# Side-chain swaps in a minibinder against an HMA domain-containing protein

The target was an HMA domain-containing protein from Pseudomonadota.

Target sequence: MPLTTDLCFTVPDMDCGGCVRSITEAIHHLDPAAKVEADLETKLVSIGGVADAKAYAKAIEDAGFTAEPKA

Starting binder: SEEAEREIREIFERAVEIYRKTVEENGNDPEVKKELKSAFKDQFRAMSFMYALQGEEDLVELVKELIKRMDEVMP

Predicted starting complex, target first:
Amino acid sequence: MPLTTDLCFTVPDMDCGGCVRSITEAIHHLDPAAKVEADLETKLVSIGGVADAKAYAKAIEDAGFTAEPKA
Amino acid sequence: SEEAEREIREIFERAVEIYRKTVEENGNDPEVKKELKSAFKDQFRAMSFMYALQGEEDLVELVKELIKRMDEVMP
Repeated sequence: MPLTTDLCFTVPDMDCGGCVRSITEAIHHLDPAAKVEADLETKLVSIGGVADAKAYAKAIEDAGFTAEPKA
Repeated sequence: SEEAEREIREIFERAVEIYRKTVEENGNDPEVKKELKSAFKDQFRAMSFMYALQGEEDLVELVKELIKRMDEVMP
């Protein structure tokens, strides 16, 4: 049975609106139906979808950002 | 490939040269420094994603390392 959770990452190098679009695109390439919310002030990215935290972290990292899971 | 790694490093070195010259020509304006460094980081992040889609993980790691180095060489 797959687990779906809202996962949150700190992305300290997310510094502009273009970064938000890039991260969102990378997440949607992995999980097209994922809900992605990003906050440039807090550097938080929240993802609601069907993939696990490791897969989302890799997608963010592949886009050239640092992804730290929020505990 | 090794040829792609060389090309990426050449693009990086040229970006550093452009950064230094442009910042100097603008009197070391902190806003110019911030905007220009951000623009180069965005360019390299687009490269990282492109290589990731191609399965070129070694190139992704190189590009990400160079993005980190921008903070050192674009003060």

All structures and binding effects described here were predicted by computation, not measured in a laboratory.

## Trial 1

The takeaway for p.Phe49Tyr was that predicted binding deteriorated, so the starting design remained the reference, the best design so far. On binder helix 2, Phe49 had rested against target Ala26, His29 and Ala63, with a backbone hydrogen bond to target Asp62. Tyrosine left no reliable pose, suggesting that this partly nonpolar site could not accommodate an added hydroxyl.

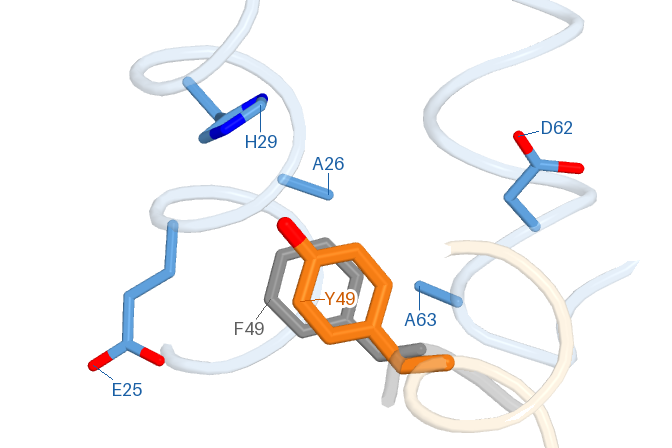
The p.Phe49Tyr swap (old side chain gray, new orange) beside target Ala26, His29 and Ala63 (blue). Throughout, dashed lines are the polar contacts of just the one model drawn; the text follows the consensus of the predictions, so the two can differ.

## Trial 2

For p.Phe49Met/p.Lys64Val/p.Ile67Val, the prediction was a large regression from the reference. On binder helix 3, Lys64 had formed a salt bridge with target Glu61 and hydrogen-bonded to its backbone, while binder Ile67 grazed target Gly64. The variant could not be placed confidently, plausibly because both the charge and the Phe49 ring were gone.

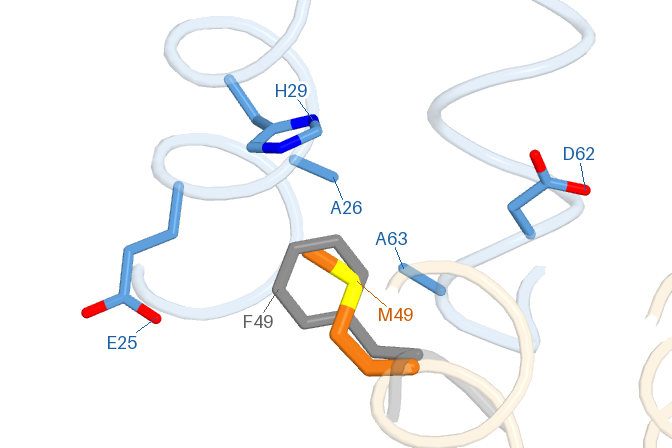
The p.Phe49Met swap near target Ala26, His29 and Ala63.

## Trial 3

The p.Ser38Lys/p.Ser48His/p.Phe49Lys variant was expected to bind far more weakly than the reference. On binder helix 2, Ser38 had brushed target Asp15, and Ser48 had hydrogen-bonded to the backbone of target Asp62. No dependable pose emerged. Burying a charge at 49 or crowding position 48 could each have contributed.

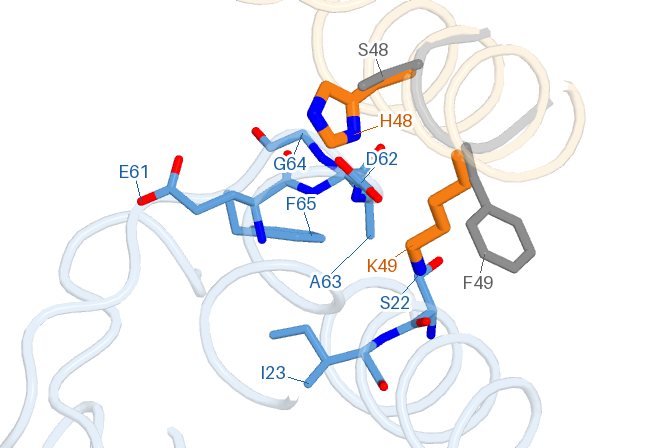
The p.Ser48His/p.Phe49Lys swaps, laid onto the earlier pose, near target Asp62 and Ala63.

## Trial 4

The p.Ser48Phe/p.Val60Tyr/p.Lys64Pro change badly hurt predicted binding. Large rings replaced binder Ser48 and Val60, the latter only lightly touching target Asp62, and the pose became uncertain. Proline removed the charge that paired with target Glu61 and, lacking a backbone NH, may also have distorted helix 3.

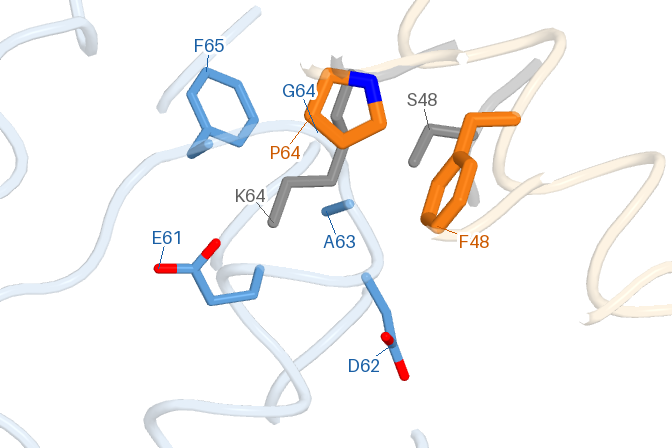
The p.Ser48Phe/p.Lys64Pro swaps, laid onto the earlier pose, near target Glu61 and Asp62.

## Trial 5

With p.Lys21Glu, predicted binding held steady, and the swap was not kept. Neither residue at this binder helix 1 position made lasting contact with the target, which probably explained why even a charge reversal mattered little.

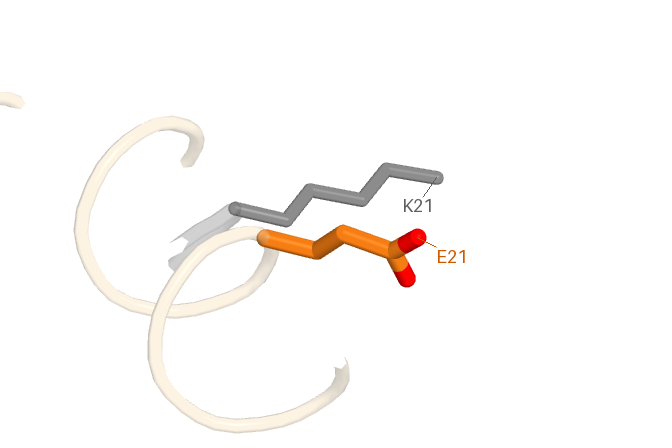
The p.Lys21Glu swap, with no target residue close enough to draw.

## Trial 6

For p.Lys64His, the computed result was a regression from the reference. Lysine's hold on target Glu61 gave way to an uncertain pose. Histidine is shorter and mostly uncharged at neutral pH, so this single swap suggested that binder position 64 needed reach, positive charge or both.

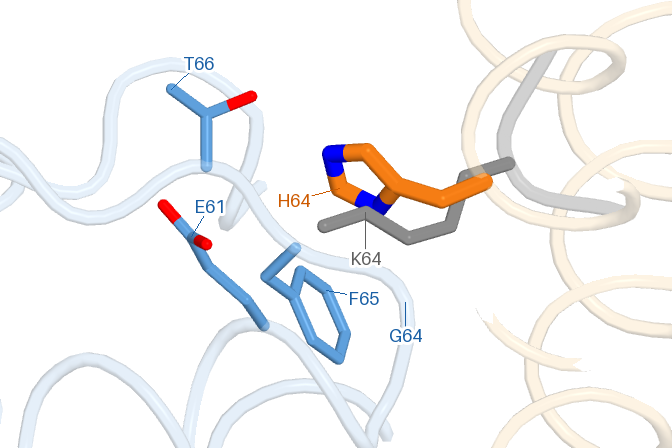
The p.Lys64His swap near target Glu61 and Gly64.

## Trial 7

The p.Ile11Ala/p.Glu25Ala/p.Asp42His variant was expected to bind on par with the reference and was not carried forward. Both alanines sat on binder helix 1, without steady target contacts. On helix 2, Asp42 had skimmed target Cys16 and Cys19, whereas histidine lay against target Gly18. Binder Arg45 also gained a salt bridge to target Asp13 and a hydrogen bond to the backbone of target Gly64. The contacts did not explain why these gains brought no benefit.

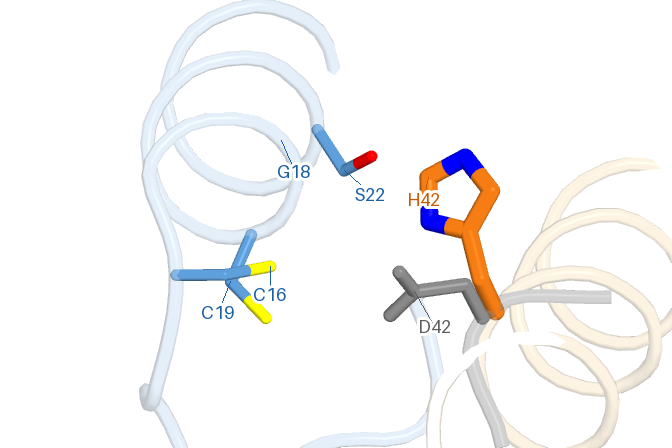
The p.Asp42His swap near target Cys16, Gly18 and Cys19.

## Trial 8

The p.Val60Thr change was neutral for predicted binding and was not retained. These similarly sized side chains on binder helix 3 both just grazed target Asp62, so the new hydroxyl apparently found nothing useful to do.

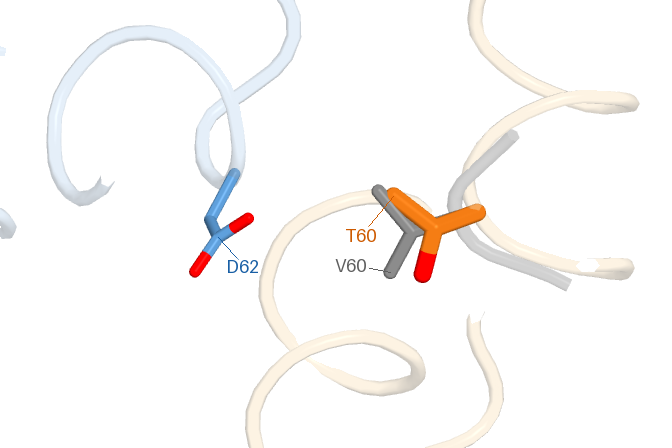
The p.Val60Thr swap beside target Asp62.

## Trial 9

The takeaway for p.Asp42Gln was that predicted binding improved greatly, and this variant became the reference. Where binder Asp42 had scarcely reached target Cys16 and Cys19, glutamine settled against both. It also hydrogen-bonded to target Ser22 and to the backbone of target Gly18.

Glutamine is one methylene longer than aspartate, and its neutral amide can both donate and accept hydrogen bonds. That combination probably suited the spot where the target's loop entered a helix. Removing a negative charge near target Asp13 and Asp15 may have helped too.

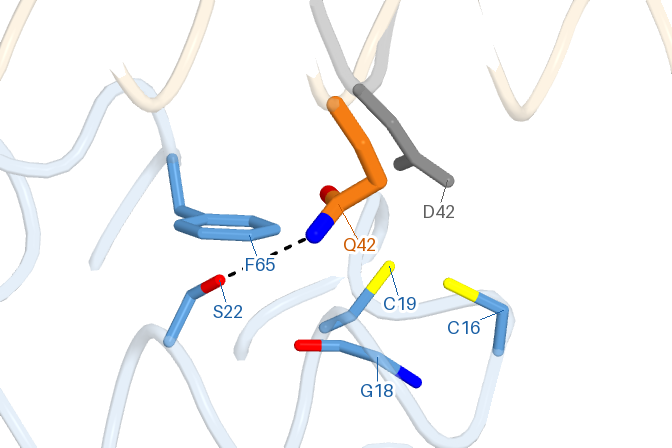
The p.Asp42Gln swap among target Cys16, Gly18, Cys19 and Ser22.

## Trial 10

For p.Arg45Ser/p.Phe49Asp/p.Lys64Thr, the prediction was a steep regression from the new reference. On binder helix 2, Arg45 had made several target contacts: a hydrogen bond to the Asp13 backbone, a salt bridge with Asp15, and packing against Gly64 and Phe65. The variant had no trustworthy pose. It had lost two positive charges facing an acidic surface and traded a ring for an acid, so no single swap could be blamed.

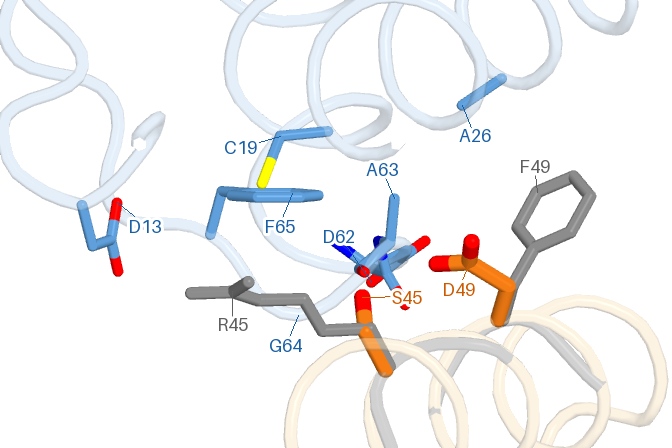
The p.Arg45Ser/p.Phe49Asp swaps, laid onto the earlier pose, near target Asp13, Ala26 and Phe65.

## Trial 11

The p.Asp58Glu variant was expected to bind about as well as the reference, which stayed unchanged. The swap preserved the charge at a binder helix 3 position that had no persistent target contact before or after.

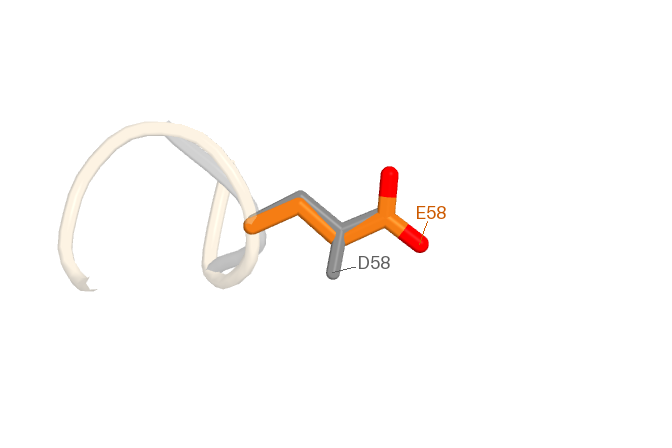
The p.Asp58Glu swap, with no target residue within drawing range.

## Trial 12

The p.Gln42Glu/p.Leu53Arg/p.Gln54Glu change severely hurt predicted binding. Binder Glu42 lost glutamine's hydrogen bonds and kept only a glancing contact with target Cys16. Further along helix 2, arginine leaned on target His29 as Leu53 had, and position 54 stayed out of contact. A new hydrogen bond from binder Ser48 to the backbone of target Gly64 did not compensate. Glutamate matches glutamine's length but is charged and lacks its donor group, hinting that reach alone was insufficient, although the swap was not tested alone.

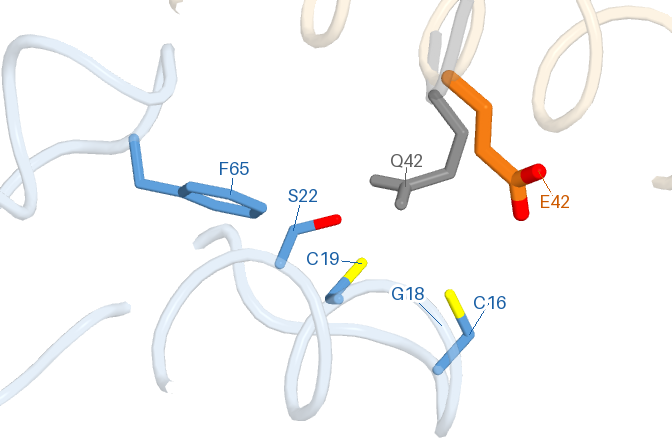
The p.Gln42Glu swap near target Cys16, Gly18, Cys19 and Ser22.

## Trial 13

With p.Lys41Ile/p.Ser48Met/p.Lys64Gly, predicted binding deteriorated sharply. Binder Lys41 had made no steady contact, but Ser48 and Lys64 had engaged target Asp62 and Glu61, respectively. Losing those polar groups, perhaps along with glycine's loosening of helix 3, could explain why no convincing pose remained.

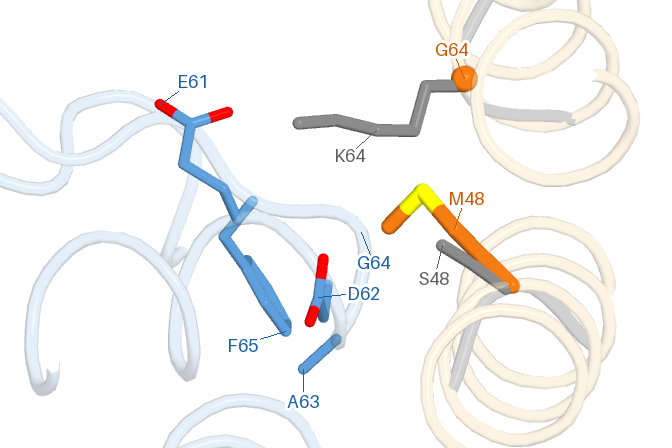
The p.Ser48Met/p.Lys64Gly swaps, laid onto the earlier pose, near target Glu61 and Asp62.

## Trial 14

For p.Ser38His/p.Gln42Asp/p.Met50Glu, the computed result was a large regression from the reference. Binder position 38 exchanged a faint contact with target Cys16 for packing against target Asp15, while binder position 50 remained off the interface. Restoring aspartate erased the hydrogen bonds to target Gly18 and Ser22, the likeliest cause given trial 9.

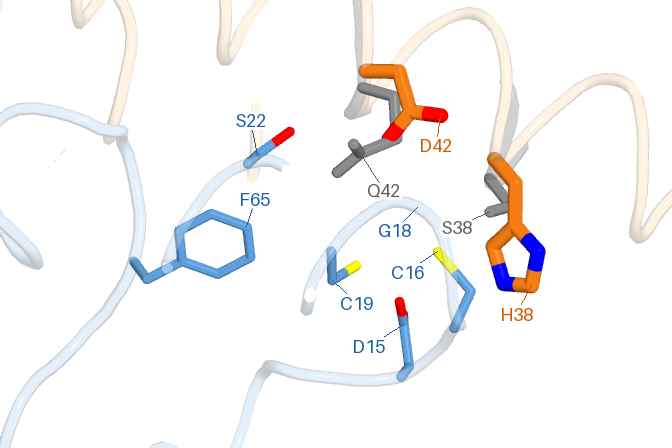
The p.Ser38His/p.Gln42Asp swaps near target Asp15, Cys16, Gly18 and Ser22.

## Trial 15

The p.Glu35Asp/p.Gln42His/p.Val63Leu variant was expected to bind much more weakly than the reference. Its pose was unreliable. Neither binder Glu35 on helix 2 nor Val63 on helix 3 had steadily touched the target, so suspicion fell on losing Gln42. That fitted trial 7, where a variant with histidine had only matched one with aspartate.

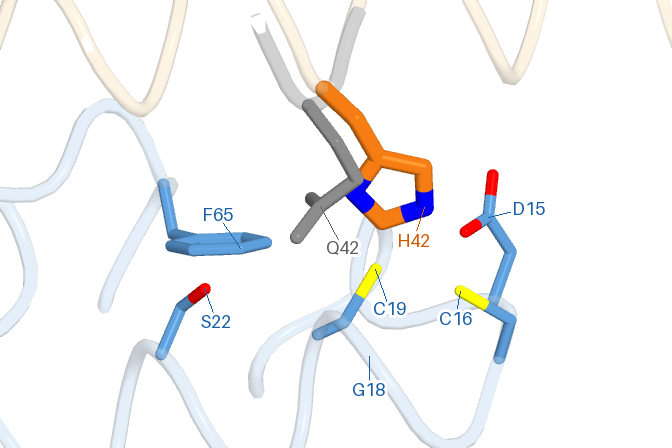
The p.Gln42His swap near target Cys16, Gly18, Cys19 and Ser22.

## Trial 16

The p.Glu2Pro/p.Ser38Val/p.Val60Thr change helped predicted binding, and all three swaps entered the reference. Binder Val38 nestled against target Cys16, which serine had only brushed. Binder position 2, at the start of helix 1, stayed out of contact, Thr60 gained a light touch on target Asp62, and binder Lys64 lost its packing against target Gly64. Valine's nonpolar contact with cysteine was a plausible source of the gain, especially as p.Val60Thr had earlier been neutral, but no variant isolated it.

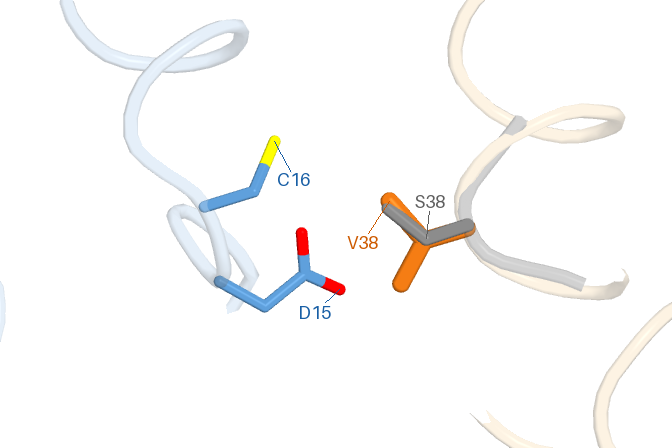
The p.Ser38Val swap beside target Asp15 and Cys16.

## The final design and what the target favored

The best design came from trial 16: SPEAEREIREIFERAVEIYRKTVEENGNDPEVKKELKVAFKQQFRAMSFMYALQGEEDLTELVKELIKRMDEVMP

It carried p.Glu2Pro/p.Ser38Val/p.Asp42Gln/p.Val60Thr and was predicted to bind far better than the starting design, with a confidently modelled interface.

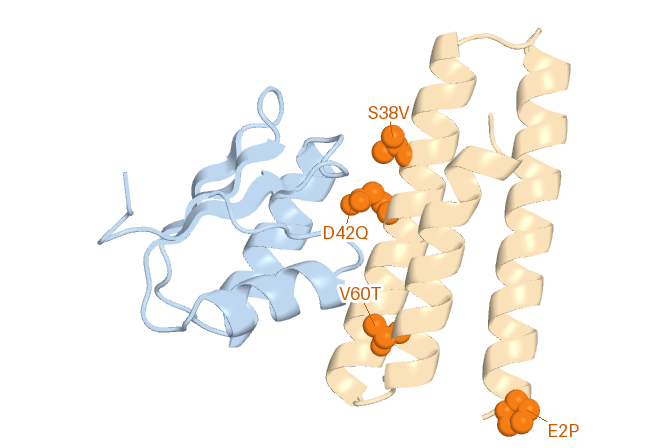
The final complex, with the target pale blue, the binder pale orange and side chains that differ from the start as orange spheres.

The predictions favored an interface carried by binder helix 2, with support from helix 3. Single swaps gave the clearest preferences: glutamine's neutral amide at 42, reaching target Gly18 and Ser22 beside the cysteines; phenylalanine's nonpolar ring at 49, against target Ala26, His29 and Ala63; and lysine's long, positive side chain at 64, paired with target Glu61.

Combined swaps gave less certain support for a small nonpolar residue at binder position 38, arginine at 45 facing target Asp13 and Asp15, and a small hydrogen-bonding serine at 48. Binder Ala52 and Leu53 completed the packing against target Asp62 and His29.

The predictions disfavored variants with an acid or histidine in place of Gln42, bulk at 48, even an added hydroxyl at 49, or no lysine at 64. Swaps made solely away from the interface offered no predicted gain.